# Designing an antibody against a mycobacterial ESAT-6-like protein

Target, an ESAT-6-like protein from Mycobacteriaceae: MSQIRHSFAAIEGQLAEMTGTVAVLTAKREEMDSELTTWTNYWHGDAHEAANQFSRRVTSTLDNVITATNNYIKKANIANEEMRAQEATNAAQWA

Starting antibody Fv, numbered sequentially along each chain: VH: EVKLQESGPSLVKPSQTLSLTCSVTGDSITRGNWSWIRQFPGNRLEYMGFVDSLGVTLYNPSLKSRISITRDTSKNQYYLDLNSVTTEDTAVYYCANLFRGYWGQGTTVTVSS VL: DIELTQSPATLSVTPGNSVSISCRASQSVKYLDGEDGLFWYQQKSHESPRLLIKYASRLLSGIPSRFSGSGSGTDFTLSINSVETEDLAVYFCQQFGKTSYTFGGGTKLEIK

Backbone model:
């Protein structure tokens, strides 16, 4: 039987790394707007409209992923802080 | 054209809280990541933290016990609070959107008795 | 934390010559997509930093083509071909590979 033990500080560090990764993803998603606009300007007629619709679907999907990930990070940080506070209370009772 | 402007006191006494405002025009703070950076005498730059599009914050670990970054989306402003300052917090403070390359002009804050 | 070490701290150059500035990271700043989270800035006296290069090698629009960036992972170089007097500044690197987004210590470019 093995047991993986995680400190609250280690969890906090992992959530901070996720937050930093989401920041980079957000920046790259915004850079896509400029690049996609440039790229779709080379298309004409029906191809231009199809390229615009595709780029909007891609960017909308990325926005949903970014939002869902950030909501998860918020909830995970709250849960981790509540568990840290409960452990501190438990430790004080045994002192 | 996107513009960032820092405002706040230029002199703060030791042990007090340094509070700064960044006013953003030409873009919405509900998009992207909005940061605070400071530059010490001697040119060293230090990243302090950001607030993102959903209000999630990420702080430099060396400041985490003293820093708070908040925002008011209705005013399109975000804020820095740095608690318990010492003379070592004397610096030029910048607000910035680092990934887009937008920087404010900077505001000098001196911590002195 | 990822530490960035810039070298040299000061660099003196005659206009028209080329220079290179090194930035070394204590850990890789490479993302899963193969790009490197390293930016280069120019800061002239009494001004805010100006972003020159994103992702190690992507020159921003409006920046002269004599500026270029190279390197990958942990070792990065900012190059200025045929330095002009307007290039006198302090140059900084900054990493976005982890949470702290640290800056290098800066390299002061001087004219002889």
């Amino acid at each position: 039987m093995s047991q993986i033990r995680h400190s609250f500080a280690a969890i906090e560090g992992q959530l901070a790394e996720m937050t930093g990764t989401v920041a980079v993803l957000t920046a790259k998603r915004e850079e896509m707007d400029s690049e996609l606009t440039t790229w779709t300007n080379y298309w004409h007629g029906d191809a231009h409209e199809a390229a615009n619709q595709f780029s909007r679907r891609v960017t909308s999907t990325l926005d949903n992923v970014i939002t869902a990930t950030n909501n998860y990070i918020k909830k995970a940080n709250i849960a981790n802080e509540e568990m840290r506070a409960q452990e501190a209370t438990n430790a004080a009772q045994w002192a | 054209e996107v513009k960032l402007q820092e405002s706040g006191p230029s002199l703060v006494k030791p042990s007090q809280t340094l509070s700064l405002t960044c006013s953003v025009t030409g873009d919405s703070i509900t998009r992207g990541n909005w940061s605070w950076i400071r530059q010490f005498p001697g040119n060293r730059l230090e990243y302090m933290g950001f607030v993102d599009s959903l209000g999630v914050t990420l702080y430099n670990p060396s400041l985490k016990s003293r820093i708070s970054i908040t925002r008011d989306t209705s005013k399109n402003q975000y804020y820095l609070d740095l608690n318990s300052v010492t003379t070592e917090d004397t610096a030029v403070y910048y607000c910035a959107n680092l990934f887009r390359g937008y920087w404010g002009q900077g505001t000098t804050v001196t911590v002195s008795s | 934390d990822i530490e960035l070490t810039q070298s040299p701290a000061t660099l003196s150059v005659t206009p028209g010559n080329s220079v290179s500035i090194s930035c070394r990271a204590s850990q890789s700043v490479k993302y899963l997509d193969g790009e490197d989270g390293l930016f280069w800035y120019q800061q002239k006296s009494h001004e805010s930093p100006r972003l020159l290069i994103k992702y190690a090698s992507r020159l921003l629009s409006g920046i002269p083509s004599r500026f270029s960036g190279s390197g990958s992972g942990t070792d990065f170089t900012l190059s200025i071909n045929s330095v002009e007097t307007e290039d006198l500044a302090v140059y900084f690197c900054q990493q976005f590979g982890k949470t702290s987004y640290t800056f290098g210590g800066g390299t002061k470019l001087e004219i002889k």

Every structure and binding outcome here comes from prediction, and none from measurement.

## Heavy-chain CDR-H2 and the light-chain rim

Problem 1. Heavy-chain L54 packs on target T67 and N70, heavy-chain R100 grazes target E30, and light-chain Y55 meets target K28 and E31. What do L54I, R100K and Y55H do to the starting design, our template?

Solution. Predicted affinity is about the same. K100 gains a salt bridge to E30, I54 shifts to N70 and K74, and H55 keeps only a hydrogen bond to E31. Gains and losses may cancel.

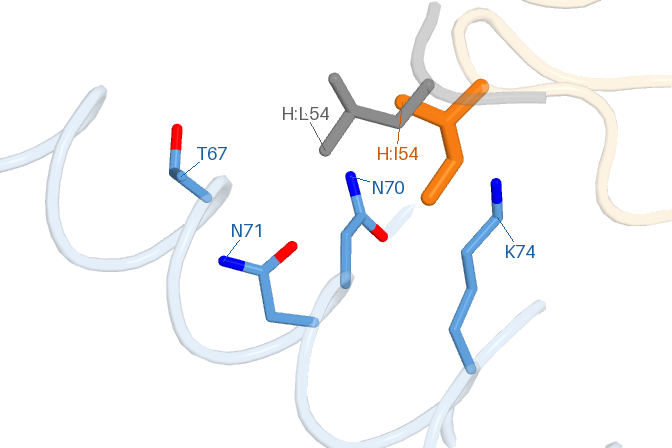
Heavy-chain L54I near target T67, N70, N71 and K74, with the old side chain gray, the new one orange and target residues blue. Throughout, dashed lines are the polar contacts of just the one model drawn; some don't hold up in repeat predictions, and the text doesn't count them.

Problem 2. Heavy-chain F50 rests on target T19 and A23, while light-chain K54 pairs with target E31. How do F50V and K54N fare?

Solution. They are predicted to destabilize the complex. Neither keeps a firm contact, and light-chain R58 loses its salt bridge to target E35. Shorter reach and lost charge could both contribute.

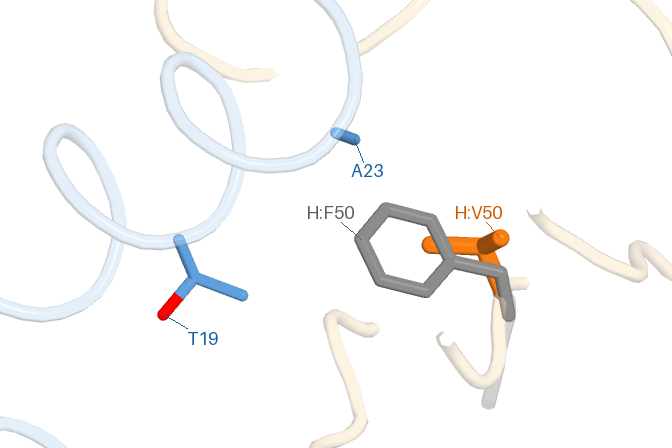
Heavy-chain F50V with target T19 and A23.

Problem 3. Heavy-chain G55 brushes target K74, and light-chain E35 forms a salt bridge with target K28. What follows from G55I and E35M?

Solution. The pair is expected to reduce affinity, and no reliable binding arrangement emerges. Isoleucine may strain the loop, or removing the acid may weaken the hold on K28.

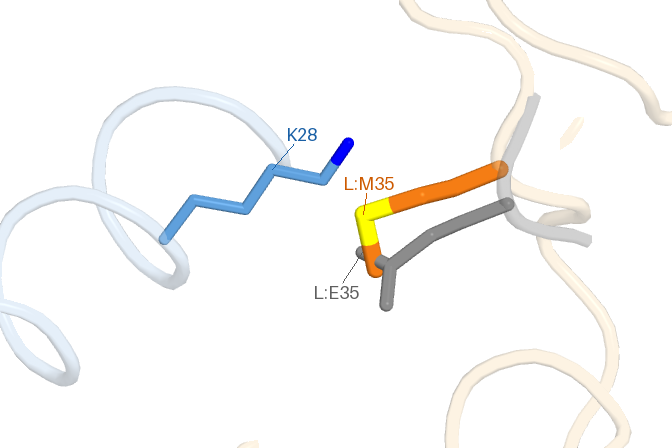
Light-chain E35M with target K28.

Problem 4. Heavy-chain V56 lies against target N70 and K74, and heavy-chain L58 against target A16 and T19. What happens with V56N and L58Q?

Solution. Predicted affinity hardly moves. The new amides hydrogen-bond to the backbone of N70 and A16 respectively, perhaps just repaying the lost packing.

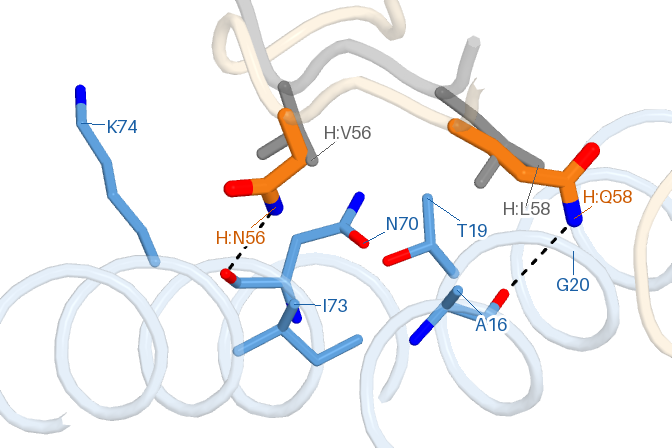
Heavy-chain V56N and L58Q among target A16, T19, G20, N70, I73 and K74.

Problem 5. Heavy-chain F50 covers target T19 and A23, and light-chain F96 just reaches target V24. What do F50K and F96L change?

Solution. Predicted affinity is far lower, with no dependable placement of the antibody. Burying lysine against a largely nonpolar patch is probably costly, though F96L may share the blame.

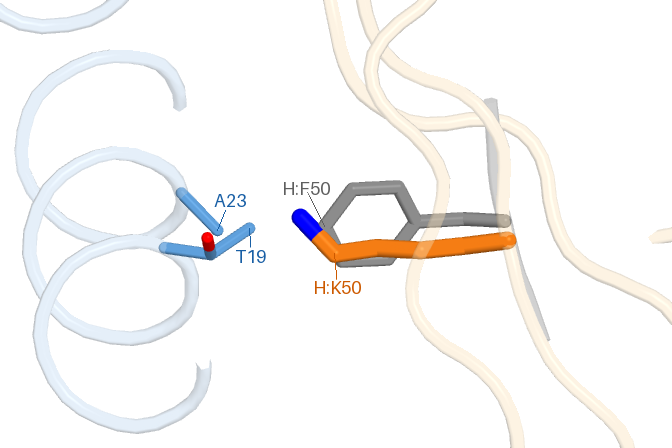
Heavy-chain F50K with target T19 and A23.

Problem 6. Heavy-chain L54 and V56 both pack on target N70. What is the effect of L54T with V56E?

Solution. They are predicted to destabilize the complex greatly, leaving its geometry uncertain. Threonine offers less nonpolar surface, and glutamate may be hard to bury even near target K74.

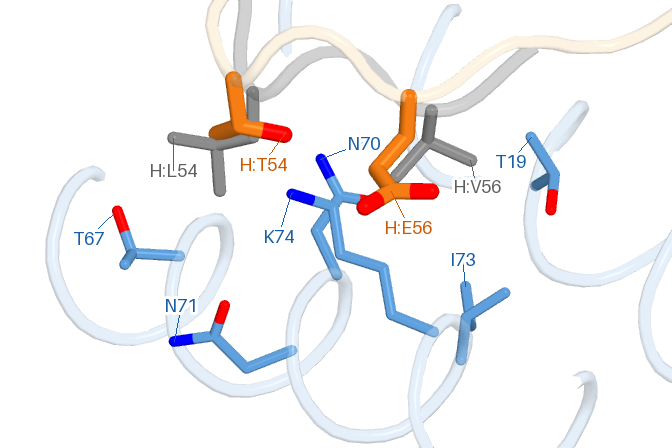
Heavy-chain L54T and V56E, laid onto the template's pose, with target T19, T67, N70, N71, I73 and K74.

## The target helix from A16 to E31

Problem 7. Heavy-chain D52 hydrogen-bonds to target N70, and light-chain T99 packs on target A16 and E17. How do D52L and T99S compare with the template?

Solution. They are expected to enhance affinity, and both enter the template. L52 packs on target A23, heavy-chain S53 takes over the bond to N70, and S99 keeps threonine's contacts. Replacing a partly buried acid with leucine is the likelier cause, although neither substitution is tested alone.

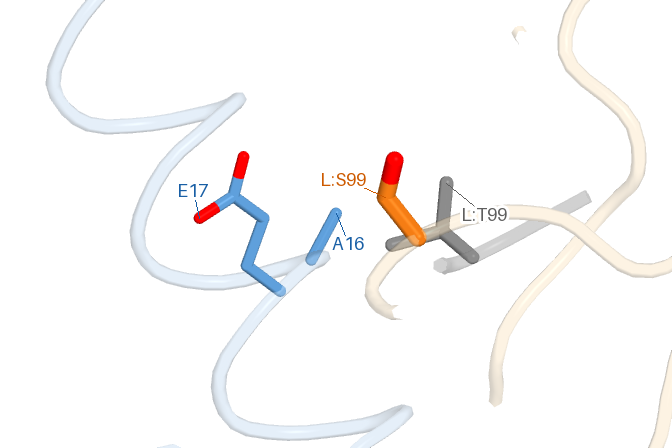
Light-chain T99S with target A16 and E17.

Problem 8. Light-chain E35 pairs with target K28, and light-chain K98 lies against target E17. What comes of E35W and K98E?

Solution. A large drop in affinity is predicted, and the antibody finds no convincing position. Charge is a plausible reason, since K28 loses a partner and E17 would face another acid.

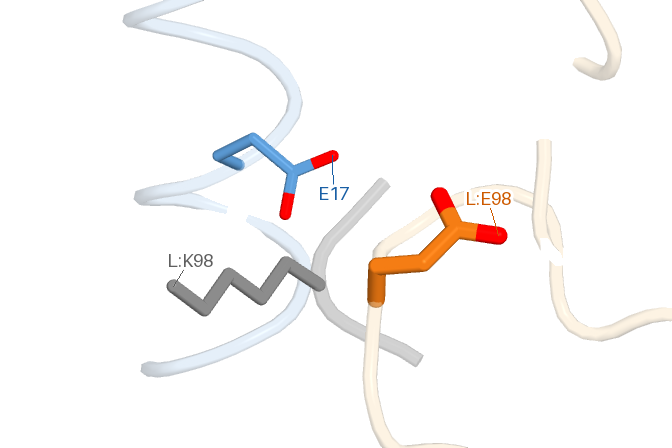
Light-chain K98E with target E17.

Problem 9. Light-chain L32 makes no lasting contact with the target. What does L32F do?

Solution. This substitution alone is predicted to stabilize the complex and joins the template. F32 packs on target T21, and neighboring light-chain D33 now packs on target K28. The larger ring apparently reaches surface that leucine misses.

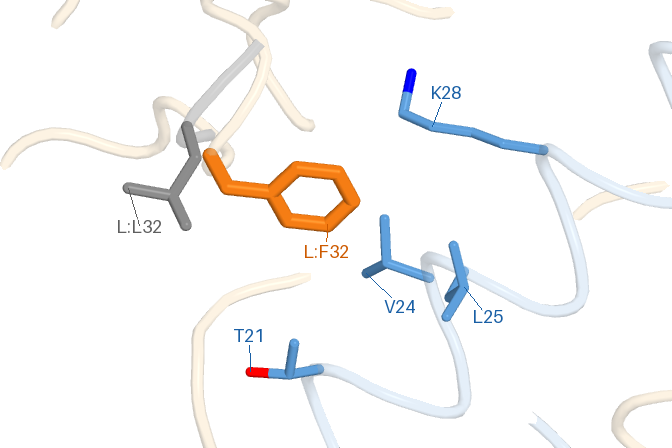
Light-chain L32F with target T21, V24, L25 and K28.

Problem 10. Heavy-chain L58 packs on target A16, while heavy-chain R100 skims target E30. What results from L58V and R100F?

Solution. Predicted affinity is much lower. V58 moves to target T19, F100 lies on target E30 and E31, and light-chain Y31 loses target K28. This acidic patch may prefer a positive neighbor, consistent with the tolerated lysine in round 1, but valine's shorter reach could also matter.

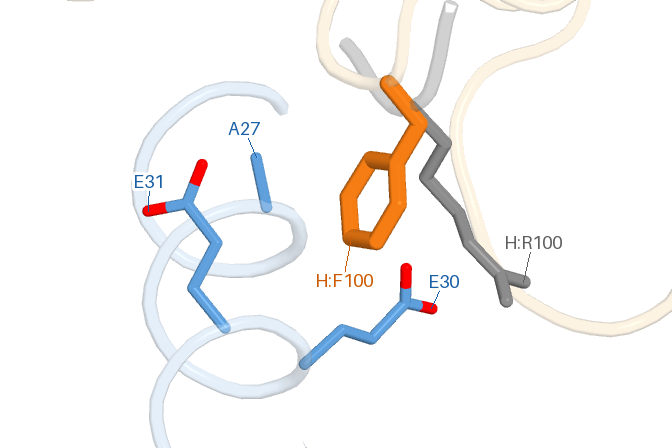
Heavy-chain R100F with target A27, E30 and E31.

## CDR-H2 and CDR-L1

Problem 11. Heavy-chain V56 touches target N70, heavy-chain L58 touches target A16, and light-chain K30 has no stable target contact. How do V56N, L58Q and K30L fare?

Solution. Affinity is expected to stay about level. The backbone hydrogen bonds of round 4 return, L30 stays out of contact, and light-chain S99 loses target A16 and E17. Again, the exchange seems even.

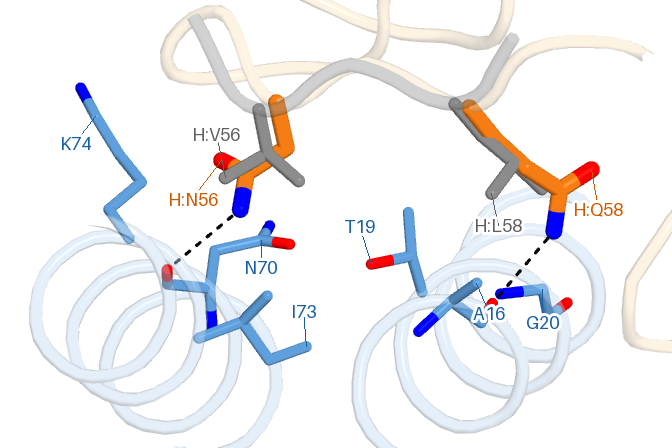
Heavy-chain V56N and L58Q with target A16, T19, G20, N70, I73 and K74.

Problem 12. Heavy-chain S53 hydrogen-bonds to target N70, heavy-chain V56 packs on it, and light-chain Y31 lies on target V24 and K28. What do S53A, V56N and Y31F do together?

Solution. Predicted affinity is higher, and the template takes all three. A53 packs on N70, while N56 hydrogen-bonds to its side chain and backbone and packs on target I73 and K74. F31 keeps tyrosine's contacts. Removing serine's hydroxyl may free N70 for asparagine, but V56N brings no net gain in rounds 4 and 11, and credit cannot be assigned.

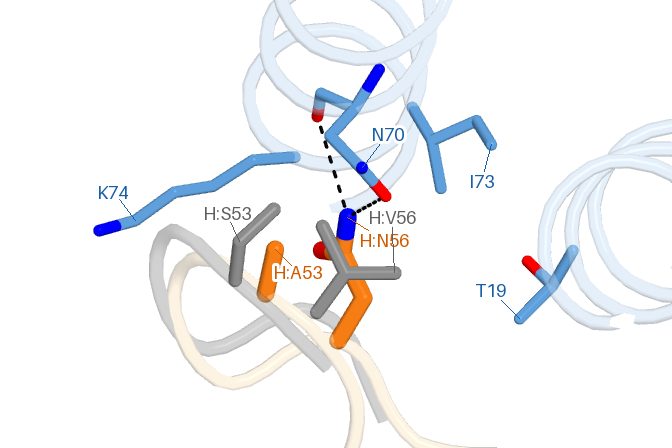
Heavy-chain V56N and S53A with target T19, N70, I73 and K74.

Problem 13. Light-chain F32 now covers target T21, V24 and L25, and light-chain R58 pairs with target E35. What happens with F32R and R58V?

Solution. The complex is predicted to be strongly destabilized. Neither new residue holds a contact. Arginine probably suits the nonpolar patch poorly, and valine cannot replace a salt bridge.

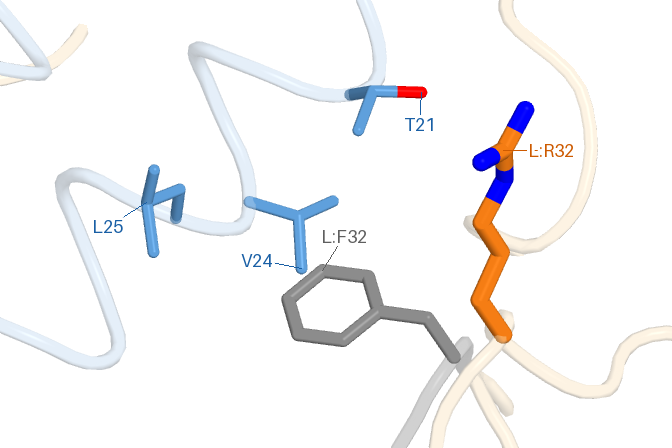
Light-chain F32R with target T21, V24 and L25.

Problem 14. Light-chain D33 packs on target K28 and forms a salt bridge with it. What is the effect of D33P?

Solution. It is expected to reduce affinity. P33 makes no lasting contact, and light-chain R58 now sits near the like-charged K28. The missing acid likely matters, though proline may also reshape the loop.

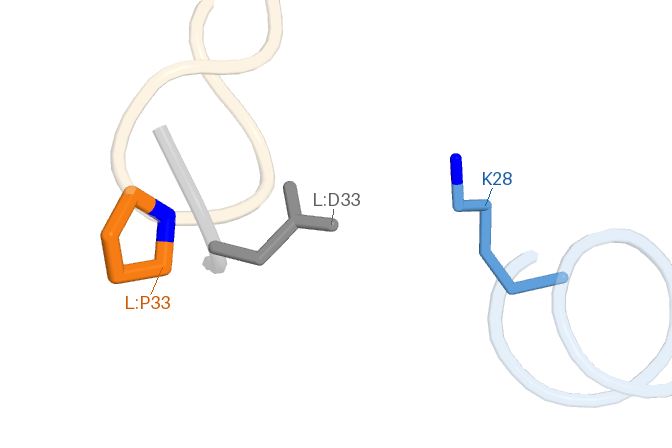
Light-chain D33P with target K28.

Problem 15. Heavy-chain L52 packs on target V22 and A23, and heavy-chain N56 hydrogen-bonds to target N70. What if they trade side chains, through L52N and N56L?

Solution. Predicted affinity is lower. N52 bonds to N70 but leaves the nonpolar patch, and L56 keeps only target I73. Placement of each chemistry seems to count, since the composition is unchanged.

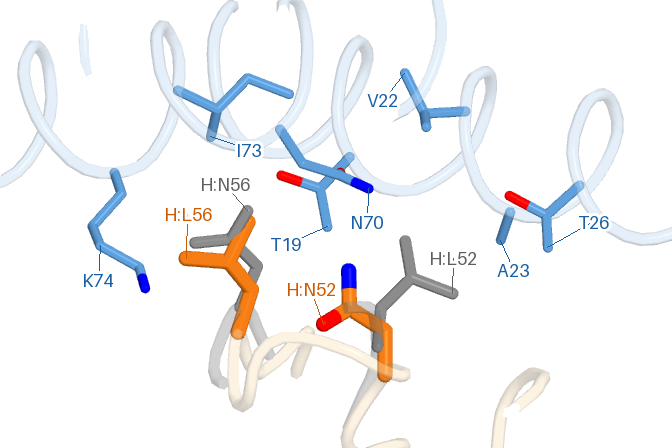
Heavy-chain N56L and L52N with target T19, V22, A23, T26, N70, I73 and K74.

## The whole interface

The best design is the template from round 12: VH: EVKLQESGPSLVKPSQTLSLTCSVTGDSITRGNWSWIRQFPGNRLEYMGFVLALGNTLYNPSLKSRISITRDTSKNQYYLDLNSVTTEDTAVYYCANLFRGYWGQGTTVTVSS VL: DIELTQSPATLSVTPGNSVSISCRASQSVKFFDGEDGLFWYQQKSHESPRLLIKYASRLLSGIPSRFSGSGSGTDFTLSINSVETEDLAVYFCQQFGKSSYTFGGGTKLEIK

It carries heavy-chain D52L, S53A and V56N, and light-chain Y31F, L32F and T99S. Its predicted affinity is far higher than the starting design's, with moderate confidence in the modelled interface.

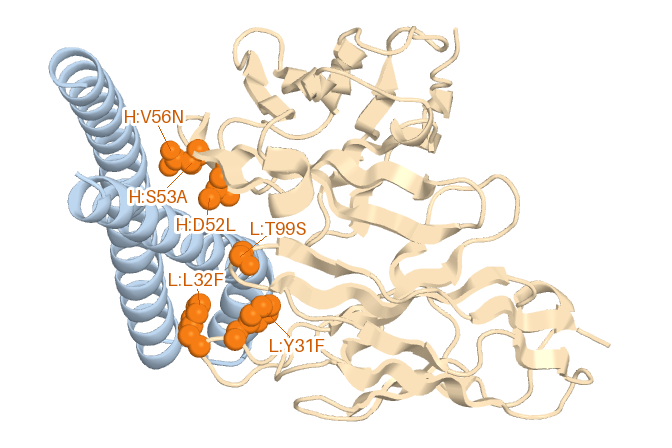
The final complex, target pale blue and binder pale orange, with side chains that differ from the start as orange spheres.

The predictions favor large nonpolar side chains along target T19 to L25: heavy-chain F50 and L52, and light-chain F31 and F32. Around target N70, they favor heavy-chain A53 and N56 together, beside leucine or isoleucine at heavy-chain 54.

They also favor complementary charges: light-chain D33 and E35 for target K28, and light-chain K54, R58 and K98 for target E31, E35 and E17 respectively. Heavy-chain 100 appears best kept basic. Only light-chain 32 and 33 are tested singly, so the other preferences are less certain.

The predictions argue against putting charge on the nonpolar patches, shrinking heavy-chain F50, stripping salt bridges, or counting on extra hydrogen bonds that come at the cost of packing.